The surface that the binder covers on this target, a PEP-CTERM sorting domain-containing protein from Cellvibrionaceae, is the edge of a β-strand, together with the loop leading into it and a largely nonpolar patch alongside. A strand edge offers backbone hydrogen bonds to a partner strand, whose side chains then alternate between the two faces of the shared sheet. The partner here belongs to a minibinder of 65 residues. All structures and effects on binding described below are inferred by computation, not observed in experiments.

Target sequence: MKAFMKTLLAGGALLAAASTTQAAVISINVFDDAAAAEALFLSKLNHHVTEDFENLPLHGFAQSHSNDQLAWVDTATTFQTSVGDFTLVTPGGTNAGDTERSTELKIEDSSTGEEGREVASGNWLDSNDAKKVQWNISIGGAPFNAIGFYLADANDQGARLILKLTDGSEVDATYQLTSALPNGNIKYITLTSDVSISSASLIFDTGYAARDGWGIDNVTVGQVPEPGTLLLLGLGLLGLGAARRRMRS

Starting binder sequence: GTKAYLYIEDPETGKLILLDEEDKEEELDPSLIDSSKSGIYVYIIYDEDGNITRIIAHVIVPPDN

Predicted complex (target, then binder):
Amino acid sequence: MKAFMKTLLAGGALLAAASTTQAAVISINVFDDAAAAEALFLSKLNHHVTEDFENLPLHGFAQSHSNDQLAWVDTATTFQTSVGDFTLVTPGGTNAGDTERSTELKIEDSSTGEEGREVASGNWLDSNDAKKVQWNISIGGAPFNAIGFYLADANDQGARLILKLTDGSEVDATYQLTSALPNGNIKYITLTSDVSISSASLIFDTGYAARDGWGIDNVTVGQVPEPGTLLLLGLGLLGLGAARRRMRS
Amino acid sequence: GTKAYLYIEDPETGKLILLDEEDKEEELDPSLIDSSKSGIYVYIIYDEDGNITRIIAHVIVPPDN
């Protein structure tokens, strides 16, 4: 409860800044308690699409071959999903054994994935050690203002954020989503905009210290109820009021 | 006590430049955010054990009409 109220206070500060200069504010949050953060995030959406990768095929195992070569099936350079396309843009390495598949993404579960890593539950999209993966975000061409997802094993995960907003504003900014974290970490990441987004891409860059690939799951794209300015103003006024009462001027 | 930090990101280097430091997030001074200029502001919140519990980035996009 209190951590989520602090998130609302941050949203309140965003509203106050927008009210003075018409600035659009993109707020990115990284949450340790991923399940609680997702639950709260979803509770605020009036419309959303969530991609959980359960309807995409797991990559095939080498044992599906007749014993003399790897048979990688259902890997792809691009996965088309209900929240847009994920494309491996820059492969991670040319290490022996798997180099012929280092240019493709894969769908994993606990039986195919590393160390029982279920990002949220069931299947997830695995980066296959890619240095860069581009997500072109789309929910059927409708505008959106809110994005949320689980990110696992995200050591030094950066993102280049490329947005076009419905007011004509554009963003091209690089942001460090996570810092160096222990292997097996899971975070919930939200991105919200107080102006609707007409097109968006996130380019995930794994950073130089990362040794393991990362996974993404339960990727949600949608809208906070935006009629939009009054709601944001209300949340902002509550946040500003609470912050003032806690002895900050 | 916790610790809370507010930084602005240097757009050329990506380095975080400290703007404010307090014991609690709600004590940080939000008036240090300049909403008239493009910029990225980062909050980092630590618990009493020195672990990061929360990172928040505000990407400020001034109107360009």
């Amino acid at each position: 409860m209190k951590a989520f109220m602090k998130t609302l206070l941050a949203g309140g500060a965003l509203l106050a800044a927008a009210s003075t200069t018409q600035a659009a504010v993109i707020s990115i949050n990284v949450f340790d308690d991923a399940a609680a953060a997702e639950a709260l995030f979803l509770s605020k959406l009036n419309h959303h699409v969530t991609e959980d990768f359960e309807n995409l095929p797991l990559h095939g195992f080498a044992q599906s071959h007749s014993n003399d070569q790897l048979a990688w099936v259902d890997t792809a350079t691009t996965f088309q999903t209900s929240v847009g396309d994920f494309t491996l843009v820059t492969p991670g390495g040319t290490n022996a054994g798997d180099t012929e598949r280092s240019t493709e993404l894969k769908i994993e579960d606990s039986s195919t994935g590393e160390e029982g890593r279920e990002v949220a539950s069931g299947n997830w999209l695995d980066s296959n050690d890619a240095k860069k993966v581009q997500w072109n975000i789309s929910i059927g061409g409708a505008p959106f203002n809110a994005i949320g997802f689980y990110l696992a094993d995200a050591n030094d995960q950066g993102a280049r954020l490329i947005l076009k907003l419905t007011d004509g504003s554009e963003v091209d900014a690089t942001y460090q989503l996570t810092s160096a974290l222990p292997n097996g970490n899971i975070k919930y990441i939200t991105l919200t905009s107080d102006v609707s987004i007409s097109s968006a891409s996130l380019i995930f860059d794994t950073g130089y210290a990362a040794r393991d690939g990362w996974g993404i799951d339960n990727v949600t794209v949608g809208q906070v109820p935006e009629p939009g300015t009054l709601l944001l103003l209300g949340l902002g006024l509550l946040g500003l009021g609470a912050a003032r009462r806690r002895m900050r001027s | 006590g916790t610790k809370a930090y507010l930084y602005i990101e240097d757009p050329e280097t990506g380095k975080l430049i400290l703007l404010d430091e307090e014991d609690k997030e709600e004590e940080l001074d939000p008036s240090l955010i300049d909403s008239s200029k493009s910029g990225i502001y980062v909050y980092i919140i630590y618990d009493e054990d020195g672990n990061i519990t929360r990172i928040i980035a505000h990407v400020i996009v001034p109107p360009d009409n």

In the starting design, strand 4 of the binder runs antiparallel to the target strand. Binder residues I55, A57, V59 and V61 form backbone hydrogen bonds with target V30, I28, I26 and A24, respectively, and A57 and V61 also reach target Y175 and V171. On the opposite face, binder I56, H58 and I60 lie against target N29, S27 and V25. Just past the strand, binder P63 rests on the target loop of T21, Q22 and A23.

The first variant carries V59N, and predicted binding is reduced. The original valine, within the paired stretch of strand 4, both hydrogen-bonds to the backbone of target I26 and nestles against that residue. With asparagine, the binder cannot be placed reliably on the target. A likely reason is that an amide gives up its hydrogen bonds to water and finds few replacements among nonpolar neighbours. Valine is retained.

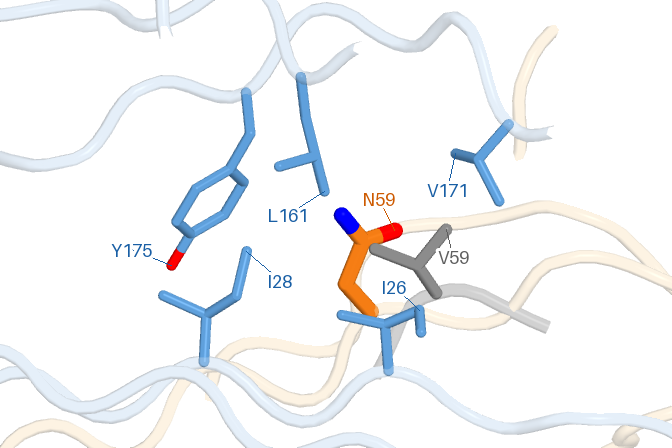
Binder change V59N, laid onto the earlier pose near target I26, I28, V171 and Y175, with the old side chain in gray, the new one in orange and target residues in blue. Dashes in these pictures mark polar contacts in a single prediction; the text goes by what most predictions agree on, which may be fewer bonds.

T53N, early in strand 4, is predicted to be neutral. Threonine only grazes target D32, whereas asparagine forms a backbone hydrogen bond with it. Because that bond joins main-chain atoms, it need not depend on the new side chain, and it brings no evident advantage. The starting design remains the best design so far.

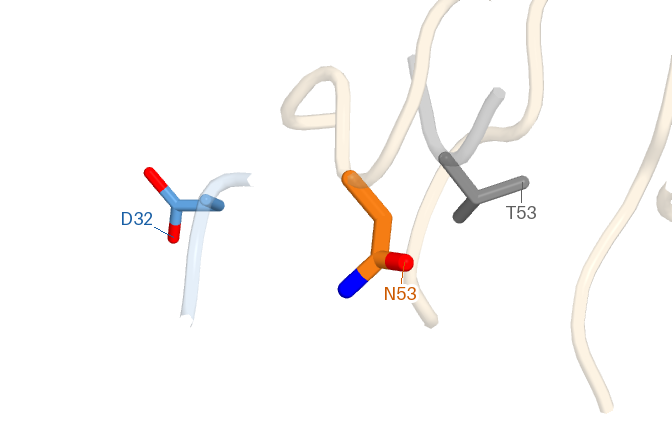
Binder change T53N beside target D32.

The combination E26Y + T53Y + V59L is predicted to destabilize the complex. Beforehand, binder E26 sits in a loop without lasting target contact, T53 brushes target D32, and V59 pairs with target I26. Afterwards, no dependable binding arrangement emerges. Position 59 is a plausible suspect, since leucine lacks the β-branching that suits valine to a strand, but the three effects cannot be separated. None of the changes is kept.

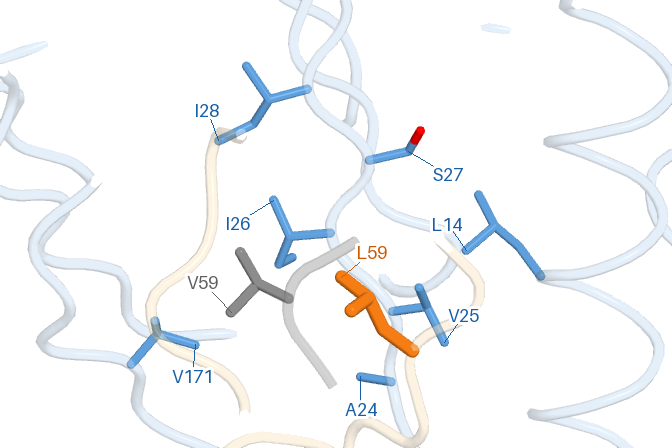
Binder change V59L, laid onto the earlier pose near target I26, I28 and V171.

With H58D, in strand 4, predicted binding is essentially unchanged. Histidine lies against target S27, and aspartate replaces its ring with a short, negatively charged group. The position of this variant on the target is uncertain, so the result is weak evidence that the site accepts a charge. Histidine stays.

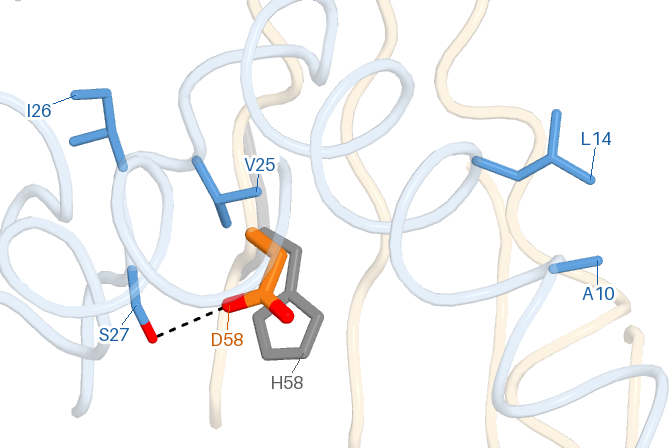
Binder change H58D with target V25, I26 and S27.

S35L, in a binder loop, is predicted to boost binding. Serine makes glancing contact with target A23; leucine lightly touches both A23 and V25, and the binder shifts on the target. A nonpolar side chain may suit these neighbours better than a hydroxyl does, although such faint contacts explain the gain only in part. This variant becomes the best design so far, and L35 is carried forward.

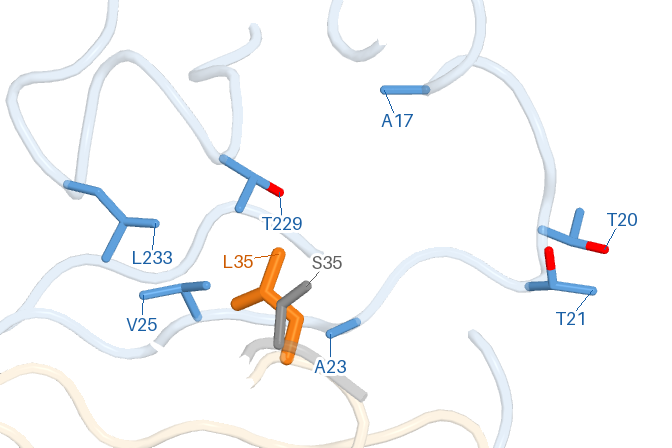
Binder change S35L with target A23, V25, T229 and L233.

E26V + I33W + I40S is predicted to be strongly deleterious. In the parent design, loop residue I33 skims target L233, I40 in strand 3 skims target T174, and E26 has no regular partner. The variant has no well-defined bound position. Replacing one isoleucine with a bulky ring and another with a small polar group could disturb either the interface or the binder's own fold, but no single change can be blamed. All three are dropped.

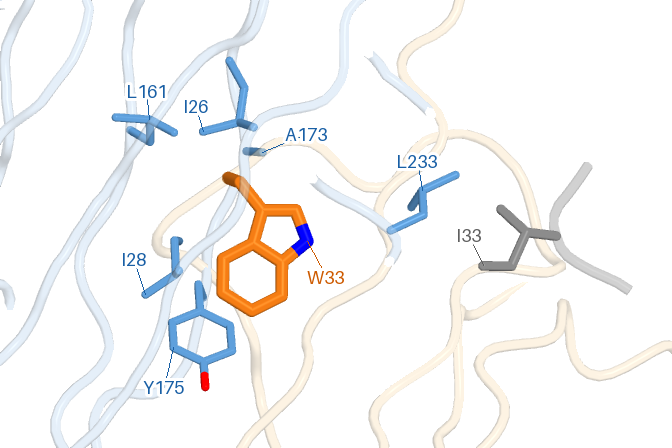
Binder change I33W, laid onto the earlier pose with target I26, I28, Y175 and L233.

I40H, made alone, is predicted to diminish binding. Where isoleucine only approaches target T174, histidine settles against A173 and Y175. The binder moves, and its R54 gains a hydrogen bond to target N29. These added contacts do not account for the loss, though partial burial of a polar ring may cost more than it returns. Isoleucine is kept.

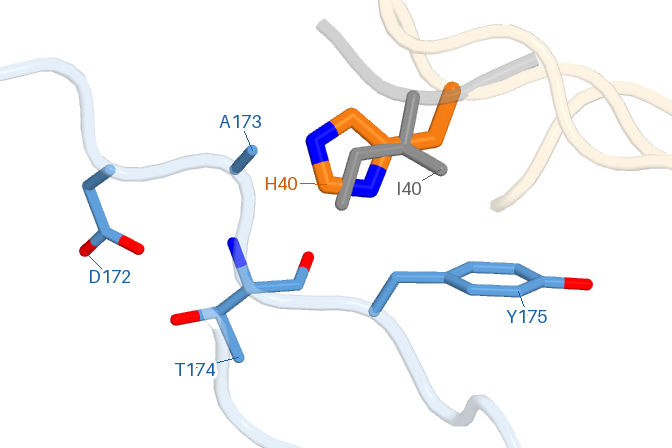
Binder change I40H beside target A173, T174 and Y175.

Predicted binding is also reduced by V61Y, at the far end of strand 4. Valine fits against target A24 and V171. Tyrosine preserves these contacts and the backbone bond to A24, extends to target I26 and A173, and hydrogen-bonds to the backbone of D172 and A173. Meanwhile the binder shifts, and its H58 loses a contact with target V25. The large ring may win its new partners at the expense of the fit along the strand, and it is not adopted.

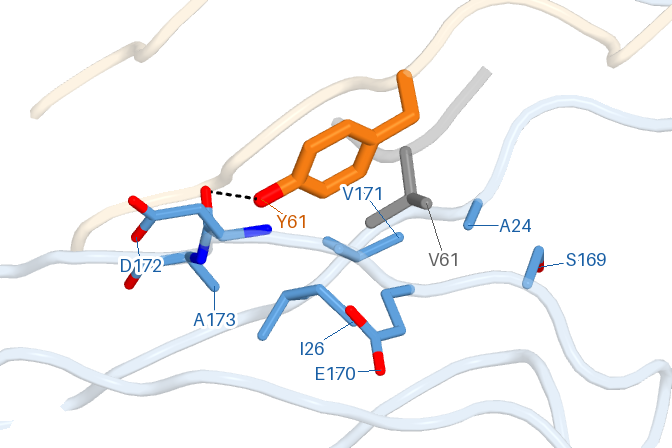
Binder change V61Y among target A24, I26, V171, D172 and A173.

The strand 4 change I55V leaves predicted binding about the same. The backbone bond to target V30 persists, and in a shifted pose valine also leans on V30, while binder R54 hydrogen-bonds to target N29. Both side chains are nonpolar and β-branched, which probably makes them interchangeable here. The design continues with isoleucine.

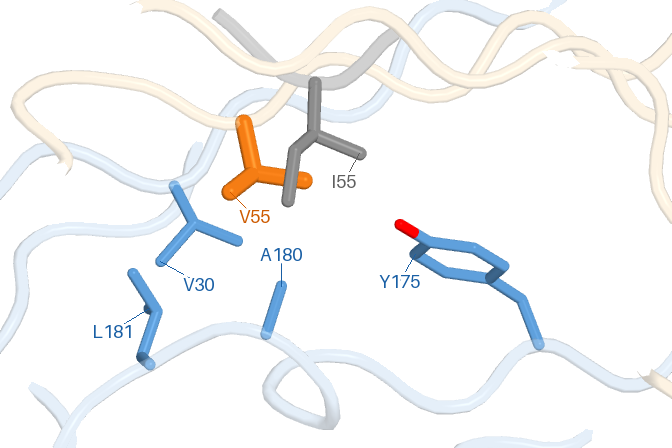
Binder change I55V with target V30, Y175 and A180.

E27W is predicted to have a neutral effect. Neither glutamate nor tryptophan at this loop position keeps in contact with the target. The pose adjusts, bringing binder R54 to target N29 and binder I55 against target V30, without net benefit. A large aromatic group presumably offers little when it has no surface to cover, and the change is left behind.

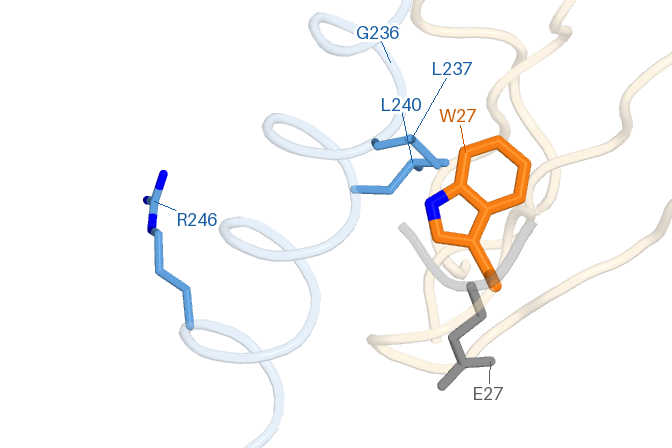
Binder change E27W with target G236, L237, L240 and R246.

P63T, in the loop after strand 4, is predicted neither to stabilize nor to destabilize the complex appreciably. Proline spreads its contact over target T21, Q22 and A23. Threonine, with the binder somewhat repositioned, concentrates on Q22, touching it and hydrogen-bonding to its backbone. Broad contact appears to be traded evenly for polar bonds, and proline remains.

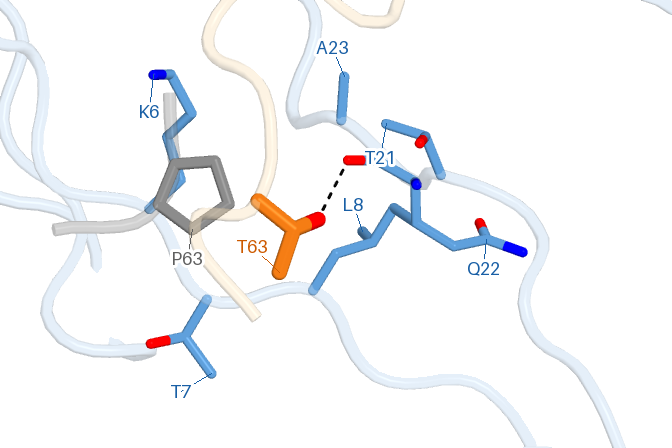
Binder change P63T beside target T21, Q22 and A23.

For E26I + D29Q + P63N, predicted binding is sharply reduced. Of these three loop residues, only P63 steadily engages the target beforehand, at T21 through A23, and the variant cannot be positioned with any certainty. Losing proline is not an adequate explanation by itself, since threonine is tolerated there. Asparagine in particular, or the removal of two acidic residues, may matter, but the contacts do not settle the question. The set is discarded.

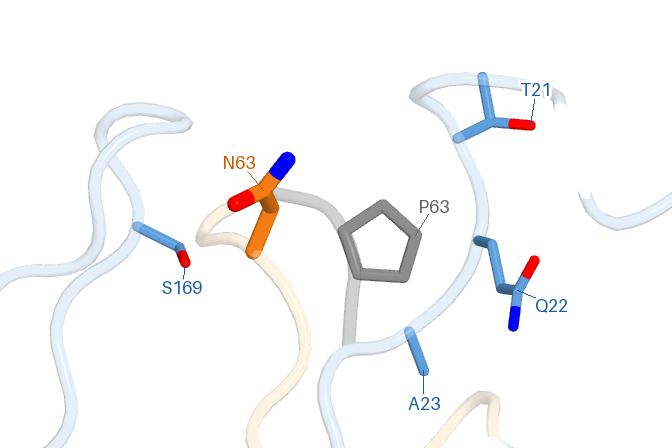
Binder change P63N, laid onto the earlier pose beside target T21, Q22 and A23.

Y43I + A57I + P62A is predicted to stabilize the complex greatly. Position 43, in strand 3, has no persistent target contact before or after, and loop position 62 only brushes target A23 in either form. Position 57 keeps its backbone bond to target I28 and its contact with Y175, but now presents a larger, β-branched side chain to that aromatic ring.

As the binder resettles, its I40 meets target Y175, V59 meets target V171, and R54 hydrogen-bonds to target N29. Binder H58 and V61 no longer lie against target V25 and A24, respectively. Fuller coverage of the nonpolar patch is a reasonable interpretation, although A57I is not tested alone and the other changes could act through the binder's shape. All three join L35 in the best design so far.

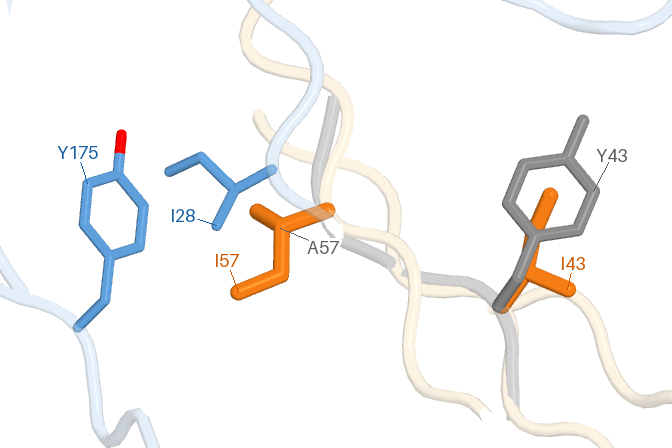
Binder changes A57I and Y43I with target I28 and Y175, the old binder laid onto the new pose.

On this background, V59I improves predicted binding. Valine by now contacts target V171 and Y175 and forms its backbone bond with I26. Isoleucine retains all of these and adds side-chain contact with target L15 and I26, while a shift brings binder P30 against target L237. The extra carbon probably fills nonpolar space while preserving β-branching, a reading consistent with the losses for asparagine and the leucine-containing variant. The best design so far now includes I59.

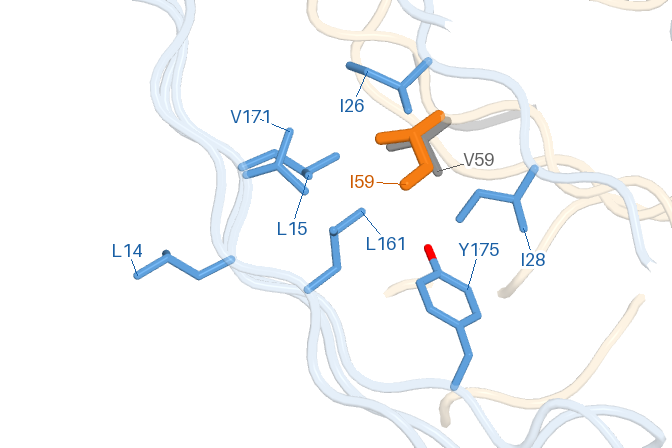
Binder change V59I among target L15, I26, V171 and Y175.

H58P is predicted to diminish binding severely. At this stage histidine hydrogen-bonds to target S27 and rests against L233. With proline, the binder adopts a different arrangement, in which position 58 pairs with and lies against target A24. Proline lacks an amide hydrogen and restricts the backbone, so it likely distorts the pairing strand. The neutral, if uncertain, result for aspartate also points to the backbone more than to loss of the histidine ring. The change is rejected.

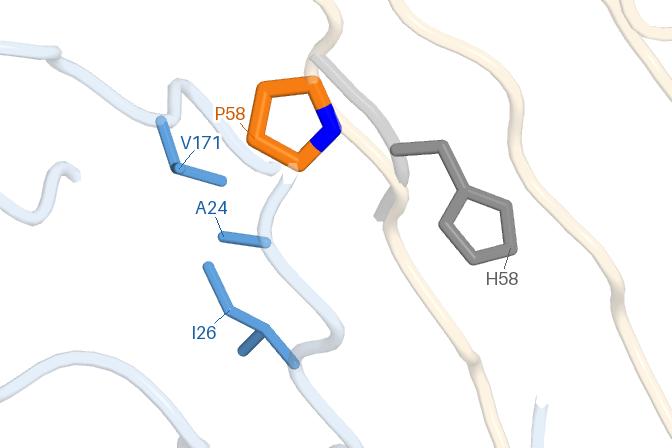
Binder change H58P with target A24, I26 and V171, the old binder laid onto the new pose.

The loop change S38L is predicted to be highly deleterious. Serine has a marginal contact with target L15, leucine has no consistent partner, and in the shifted complex binder P30 parts from target L237. These small differences do not explain so large a loss. The loop may need a small or polar residue to hold its shape, and serine is retained.

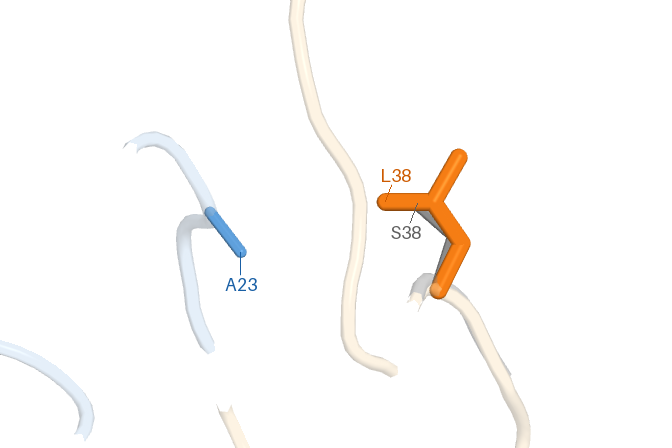
Binder change S38L with target A23, the old binder laid onto the new pose.

With E25V, also in a loop, predicted binding is effectively unchanged. Glutamate grazes target L235, whereas valine makes no lasting contact. The binder moves so that its I33 and H58 leave target L233 and its L35 leaves target T229, which suggests that these particular helix contacts contribute little. The change is not carried forward.

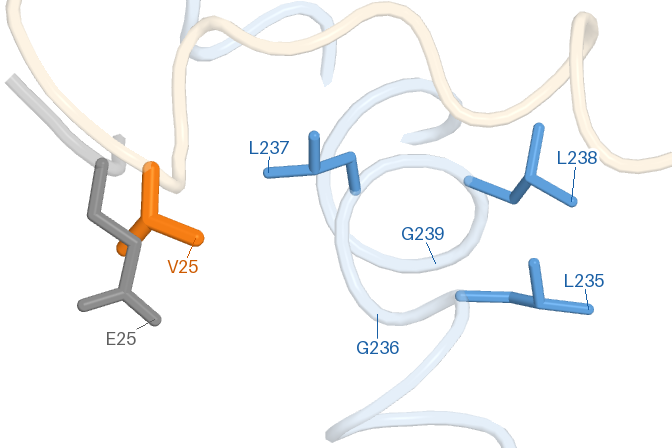
Binder change E25V near target L235, G236, L237 and L238.

The best design overall carries S35L + Y43I + A57I + V59I + P62A, and its predicted binding is greatly improved over that of the start.

Final binder sequence: GTKAYLYIEDPETGKLILLDEEDKEEELDPSLIDLSKSGIYVIIIYDEDGNITRIIIHIIVAPDN

Its interface is modelled with confidence. Binder T53, I55, I57, I59 and V61 pair through the backbone with target D32, V30, I28, I26 and A24. Binder I40, I57 and I59 gather around target Y175, while V61 now lies against target A17 and S169. On the other face, binder R54 and H58 hydrogen-bond to target N29 and S27. At the periphery, binder P30, I33 and L35 meet the target's helical residues L237, L233 and T229, and binder L16 touches target L8.

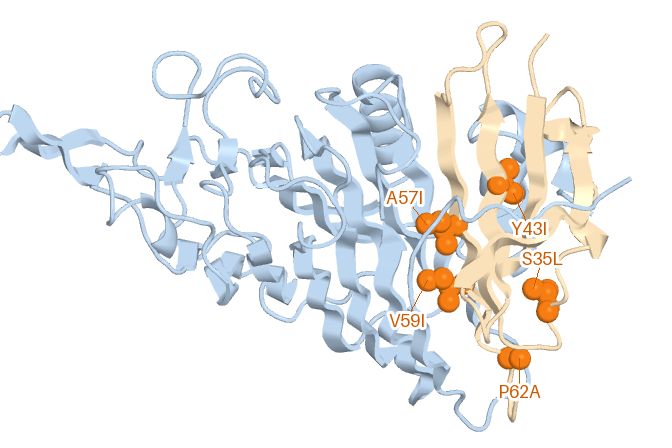
The whole final complex, with the target in pale blue, the binder in pale orange and the side chains that differ from the start as orange spheres.

For this target, the predictions favor an uninterrupted binder strand, positions 53 to 61, paired with the edge that runs from target A24 to D32. The face turned toward the nonpolar patch does best with β-branched aliphatic side chains: isoleucine or valine at 55, isoleucine at 59, compact valine at 61, and isoleucine at 57, which is supported only in company with Y43I and P62A. Around the strand, the predictions favor isoleucine at binder position 40, leucine at 35 and serine at 38, while positions 25, 27, 53 and 63 each tolerate the single change tried. They disfavor proline within the strand at 58, polar residues at 40 or 59, a bulky ring at 61 and leucine at 38. Additional contacts alone are no assurance of better predicted binding, and the safest side chains appear to be those that fill the nonpolar patch while leaving the strand pairing undisturbed.